Tuning a nanobody against glucose 1-dehydrogenase

How does a binder grip a surface built largely from small residues and exposed backbone? This site on bacterial glucose 1-dehydrogenase posed that problem, with loops rich in glycine and alanine lying among hydrophobic side chains and several acidic groups. The binder was a 120-residue nanobody, numbered here sequentially along its chain. All structures, and all gains, losses and ties in binding, were computed rather than measured.

Target sequence: MNNSQKQVALITGGGSGIGRVTALVLAQKGIRVVLGNRRKELGEETVNLIRDAGGEAVFQQTDVSKAADVKALMEKAVETFGRIDFAFNNAGVGAASLLAEQNEEDFDYLFSVNVKGVWLSMKYEIQQMLKQGHGIIVNNISVHGFRTIFPGVSIYTATKHAVLALTKAAAFEYAKYGIRVNGIAPGPIETDMLKASADTIGGIETWSNMLPMKRIGKPEEVANSVLWLFSDAASFINGHILAIDGGFLAQ

Starting nanobody: ELQLVESGGGLVQAGGSLTVSCAASGRTSGILDVGWSRQAPGKERELVAGIINYGTTVYADTVKGRFTISRDNAKNTLYLQMNSLKPEDTAMYYCAAAALEGYTTVRAYWGQGTQVTVSG

Structure prediction before any mutation:
Amino acid sequence: MNNSQKQVALITGGGSGIGRVTALVLAQKGIRVVLGNRRKELGEETVNLIRDAGGEAVFQQTDVSKAADVKALMEKAVETFGRIDFAFNNAGVGAASLLAEQNEEDFDYLFSVNVKGVWLSMKYEIQQMLKQGHGIIVNNISVHGFRTIFPGVSIYTATKHAVLALTKAAAFEYAKYGIRVNGIAPGPIETDMLKASADTIGGIETWSNMLPMKRIGKPEEVANSVLWLFSDAASFINGHILAIDGGFLAQ
Amino acid sequence: ELQLVESGGGLVQAGGSLTVSCAASGRTSGILDVGWSRQAPGKERELVAGIINYGTTVYADTVKGRFTISRDNAKNTLYLQMNSLKPEDTAMYYCAAAALEGYTTVRAYWGQGTQVTVSG
């Protein structure tokens, strides 16, 4: 693939975890990466990792809940690389408390990032992809988009169900314009978040025992599925949410 | 920032009972897992009991049937009821939590501990 034909991926939440590893995996395949992340230092670290491995990446500090920030991220992508072929909408936040004890601030914030943020991202991604006549979007939904798994995460669960609905709606509306929109539903994945739960004891063993495969997943296992959904091998897959969960949702 | 403060430790005779408490203050809305660990002199810290994901209780084999963990969410307080105490239960008892900090980071938090001494 020559330089004028290289594909471009936009990733939100690319400063750590699944987002960082996905950015690295895509860059290893020769895809140019545009990162949006709220924390500047983490986003720049991912860019440096990609560049040190011989890839191409740029970063734009982005709060996905702010329309101006998402628009600026899209402008950065087009100004730098001229197109957006792939988008991985991965930014998200969490909160925990039982429903009757929740506060409005947490409710508003989770919806602003997890729901509004994905909606804004898809809005501007699709506007650009319509100009190109092509594009592929993957939204990170979670197994929480399908089930109520734990007490204390009802706001988060609601936001992920909403993103599932937005994913299907966008896929339906834009299929005839050459745009595919899918989602992923990861189960428990080995990230810094899961390690902190393990430090208070029983976290990793409890999660592993909940899964038919009896282990938690690795970030690379999620990233490889995202790469596959972006590929021509998935060309007839649209409006689907792929579980990457060690069999959790099958039981 | 989430803060954990234990209380209720003390001296008790073998066969007796004691309840230790852990009050959570500061930002308490992000707590995912809570529990009790203990450290006897010269030994490693070990799990005593936990409430994982707001519901699943776990207990160390050495305390099953004697200790009961419970949580009062309205008071943001964790309890450990210890019955049939033995001298080997003598330890510093620590409250712990895994909690969300700033909506994106899960951290482990530990209290300063409360001493339980079982004589006889």

Each mutant was made from, and compared with, the best design so far, called the incumbent.

The first substitution, Y54L, replaced a CDR2 tyrosine that rested against target L98, P151 and G152. The prediction was that this mutant might well bind less tightly than the incumbent. It could not be placed reliably on the target, so the reason is uncertain, but leucine may have been a poor stand-in for a flat ring lying over proline and glycine.

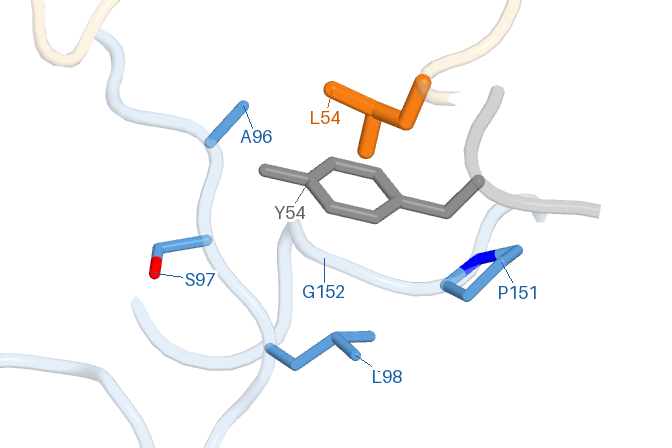
Y54L is shown with target A96, S97, L98, P151 and G152, the old side chain in gray, the new in orange and the target residues in blue. Each close-up shows one of several predicted models, with close polar atoms joined by dashes; the text follows the consensus of the predictions, so the two can differ.

L100M+Y103T+A108V altered CDR3. Binder L100 had touched target G94 and A95, and A108 had touched target T200. Binder Y103 had lain against target V93, A95, D106, Y109 and L110, hydrogen-bonding to D106 and, backbone to backbone, to G94. The computed effect was to reduce binding. No dependable pose emerged. Loss of the well-connected tyrosine is a plausible cause, although this mutant did not isolate it.

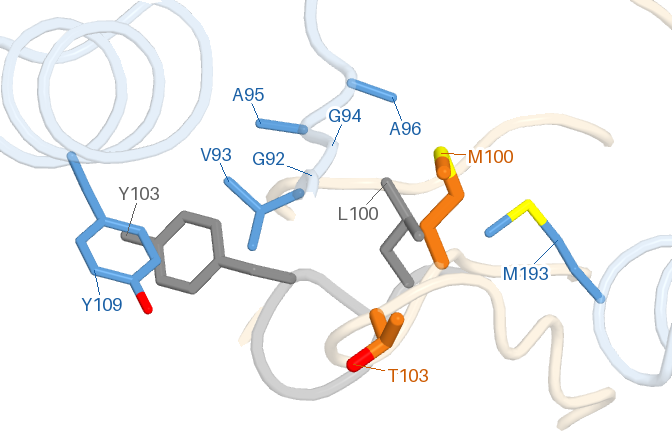
Y103T and L100M are overlaid on the earlier pose, near target V93, G94, A95 and Y109.

In I52L+T56N+A99D, binder I52 had only grazed target I201, G202 and T206, while the other two positions had no lasting contact. The combination weakened predicted binding. Again the pose was uncertain, leaving no contacts to explain the result.

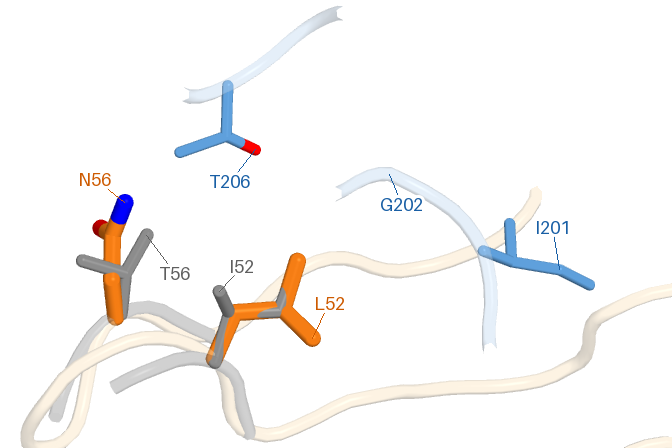
I52L and T56N are overlaid on the earlier pose, beside target I201, G202 and T206.

G55S added a side chain at a CDR2 position with no consistent target contact. In the calculations, it appeared to boost binding, and the mutant became the incumbent. The serine settled against target P151, probably filling a small space that glycine had left empty.

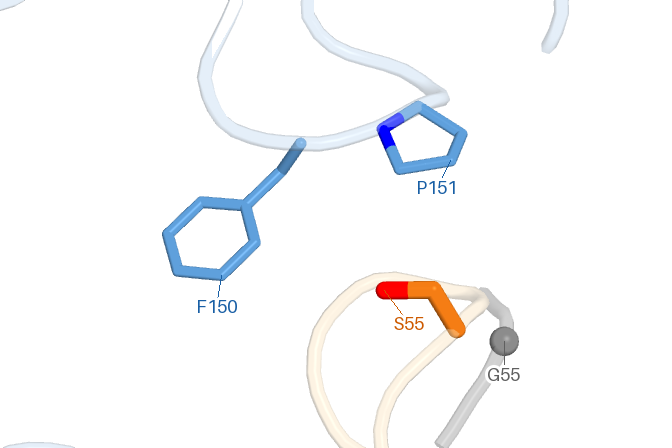
G55S is shown beside target F150 and P151.

T56I changed the neighboring threonine, which by then leaned on target T206. This mutant showed better modelled binding and was carried forward. Isoleucine kept that contact and also reached target F150 and M210. Trading a hydroxyl for more hydrocarbon likely suited those two nonpolar side chains.

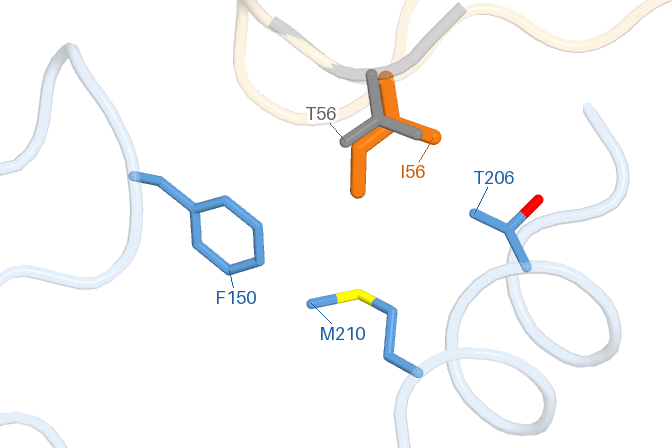
T56I is shown with target F150, T206 and M210.

G50H replaced a CDR2 glycine that only brushed target I201. Taken alone, the substitution looked likely to loosen binding in the model. The histidine met target T200, but binder I52 lost its packing against target I201, suggesting that the bulky ring disturbed a neighbor's fit.

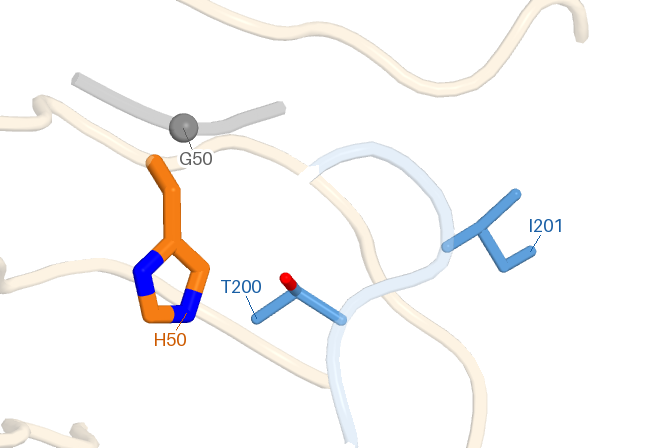
G50H is shown beside target T200 and I201.

V106A trimmed a CDR3 valine that contacted target M193 and A196. What this did to predicted binding was essentially nothing, and valine stayed. Alanine kept only the M193 contact, but binder L32 now reached target M193 and binder A98 reached target A196, which may have compensated.

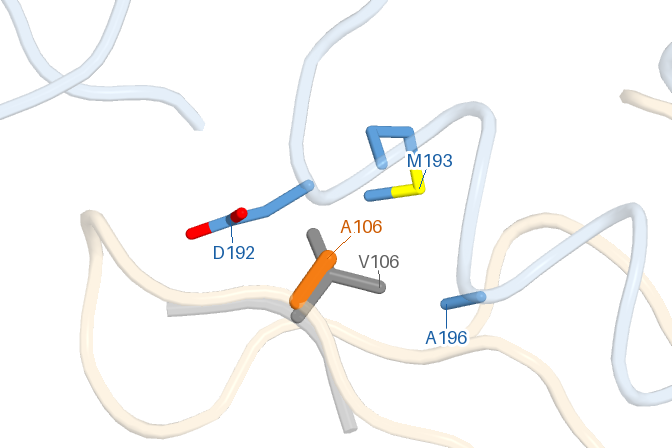
V106A is shown with target D192, M193 and A196.

D33N+G102N+A108S spanned CDR1 and CDR3. Binder D33 had hydrogen-bonded to target S197 and touched I201, binder G102 had no regular partner, and A108 had skimmed target A196 and T200. Together the substitutions improved computed binding, and all three entered the incumbent. N33 bonded to the backbone of target S197 and still touched I201, whereas N102 stayed free and S108 remained marginal. Binder L47, V106 and W110 gained contacts with target G202, S197 and D199, respectively. Removing a negative charge near the helix bearing target D199 may have helped, but no single substitution can be credited.

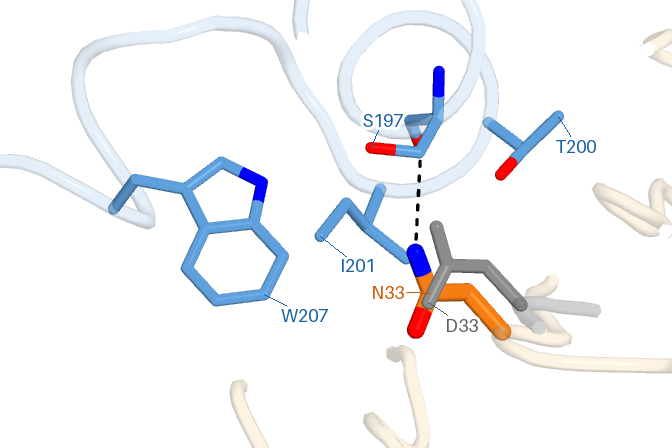
D33N is shown with target S197, T200, I201 and W207.

L100T exchanged the CDR3 leucine lying over target G94 and A95. According to the model, it appeared to compromise binding. Threonine hardly reached either residue, and was probably too short to cover a stretch with so little side chain of its own.

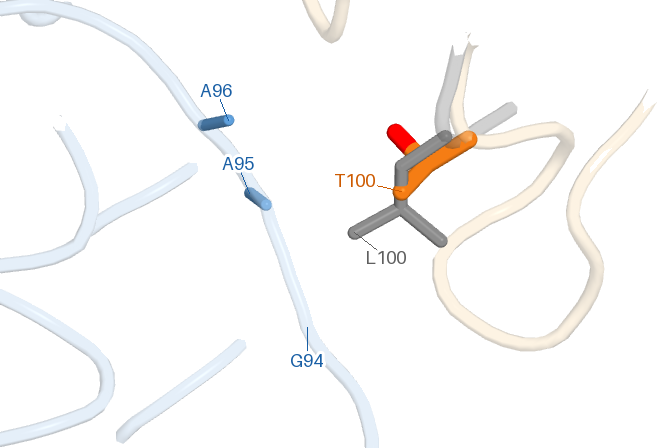
L100T is shown beside target G94, A95 and A96.

Y54F removed the hydroxyl from the tyrosine facing target L98, P151 and G152. The mutant showed about the same predicted binding and was not adopted. Phenylalanine preserved all three contacts. Read alongside Y54L, this suggests that the aromatic ring mattered and the hydroxyl was dispensable.

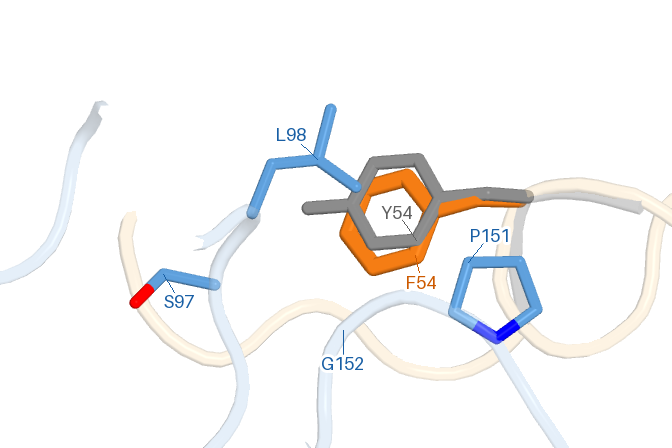
Y54F is shown with target S97, L98, P151 and G152.

G30I+G35S+Y103M replaced two CDR1 glycines and the CDR3 tyrosine bonded to target G94 and D106. Binder G30 had shared a backbone hydrogen bond with target A96, and G35 had lightly touched target T200. By prediction, this mutant might well bind far less tightly than the incumbent. I30 contacted target A95 and A96 but lacked the backbone bond, while S35 bonded to the backbone of target T200. M103 retained most of the tyrosine's partners but lost target V93 and the hydrogen bond to D106. The two missing bonds may have outweighed the gains, though the blame cannot be apportioned.

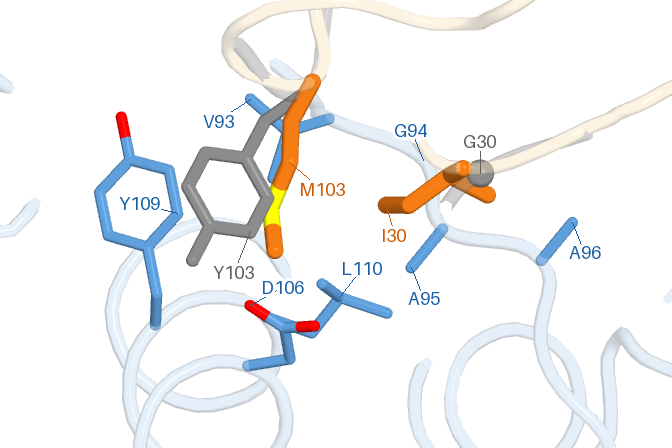
Y103M and G30I are shown with target V93, G94, A95, A96, D106, Y109 and L110.

In I31T+S55T+T104Y, the original residues had respectively grazed target A96, rested on P151 and contacted V93. The net effect was to reduce modelled binding. Both new threonines kept their predecessors' contacts, and Y104 added packing and hydrogen bonds with target R38 and Y109. Elsewhere, binder I52 and I56 gained target T206, but I52 lost target I201, L47 lost target G202, and N33's bond to target S197 moved off the backbone. Local gains may have come at the cost of the wider fit.

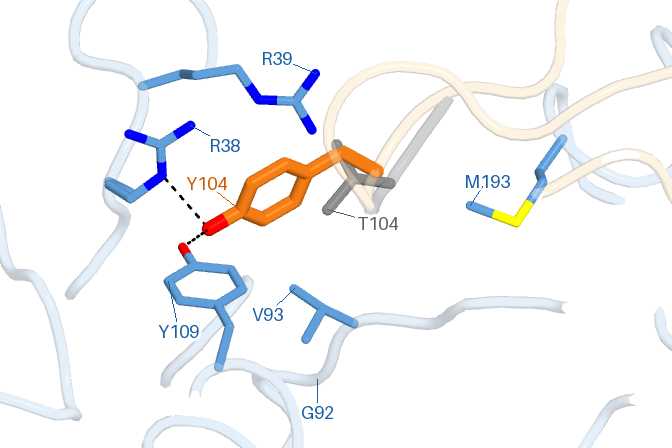
T104Y is shown with target R38, V93, Y109 and their neighbors.

Y103S changed only the tyrosine that spanned target V93, A95, D106, Y109 and L110. It weakened computed binding. Serine bonded to the backbone of target G94 and still touched V93 and Y109, but gave up A95, L110 and D106, including the hydrogen bond. Binder W110 also lost target D199. A hydroxyl evidently was not enough without the ring's reach and surface.

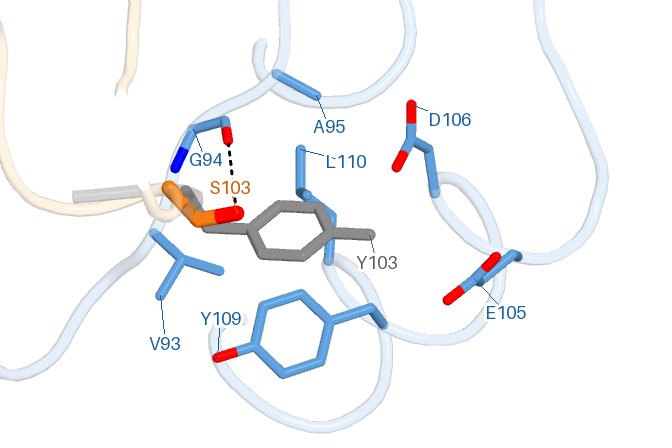
Y103S is shown with target V93, G94, A95, D106, Y109 and L110.

G30M replaced the glycine whose backbone bonded to target A96. In the calculations it appeared neutral, so glycine remained. Methionine kept the bond and touched target A95, A96 and D106, while binder Y103 lost target A95, perhaps an even trade. Unlike the branched isoleucine tried in combination, this flexible side chain seemed compatible with the backbone pairing.

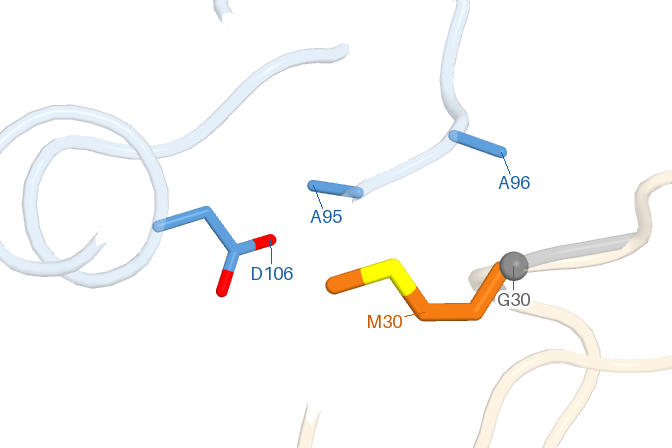
G30M is shown beside target A95, A96 and D106.

G35N+L100Q+T104S changed the glycine that skimmed target T200, the leucine over target G94 and A95, and the threonine against target V93. The mutant showed poorer predicted binding. N35 hydrogen-bonded to the target backbone at T200, and Q100 did so at G94 and A96. However, S104 made only faint contact, and binder L47 and W110 lost target G202 and D199. New hydrogen bonds must repay the cost of stripping away water, and these may have left too little to offset the lost packing.

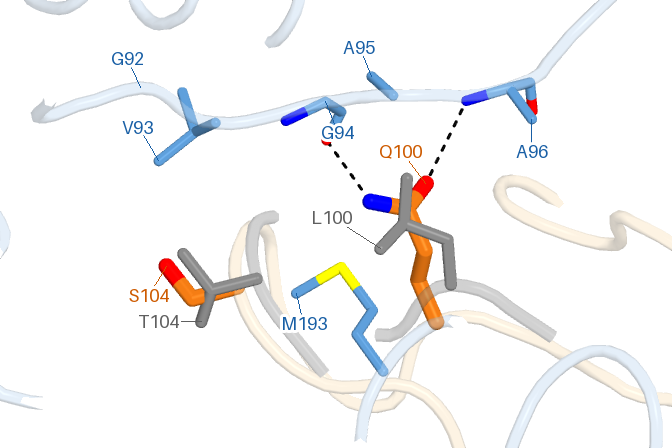
L100Q and T104S are shown with target V93, G94, A95, A96 and M193.

The best design overall was D33N+G55S+T56I+G102N+A108S, which had a confidently modelled interface and was predicted to bind far better than the starting nanobody.

Final sequence: ELQLVESGGGLVQAGGSLTVSCAASGRTSGILNVGWSRQAPGKERELVAGIINYSITVYADTVKGRFTISRDNAKNTLYLQMNSLKPEDTAMYYCAAAALENYTTVRSYWGQGTQVTVSG

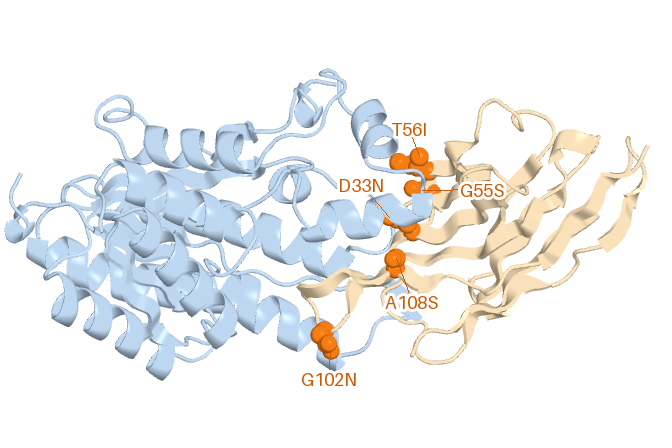
The final complex is shown with the target in pale blue, the binder in pale orange and the side chains that differ from the start as orange spheres.

Against this target, the predictions favored a CDR3 that covered the target loop from V93 to A95, with leucine at binder position 100 and a tyrosine at 103 that also reached target D106, Y109 and L110. In CDR2 they favored an aromatic ring at 54 and serine at 55 against target P151, with hydrophobic isoleucine at 56 facing target F150 and M210. In CDR1, the preferred design kept the backbone bond from position 30 to target A96 and placed a neutral asparagine at 33 beside target S197, although that substitution was never tested alone. Binder position 106 accepted either valine or alanine.

The predictions argued against shortening binder residues 100 or 103, removing the ring at 54 or placing a bulky histidine at 50. They also disfavored mutants that gained hydrogen bonds while giving up established packing around target I201 and G202.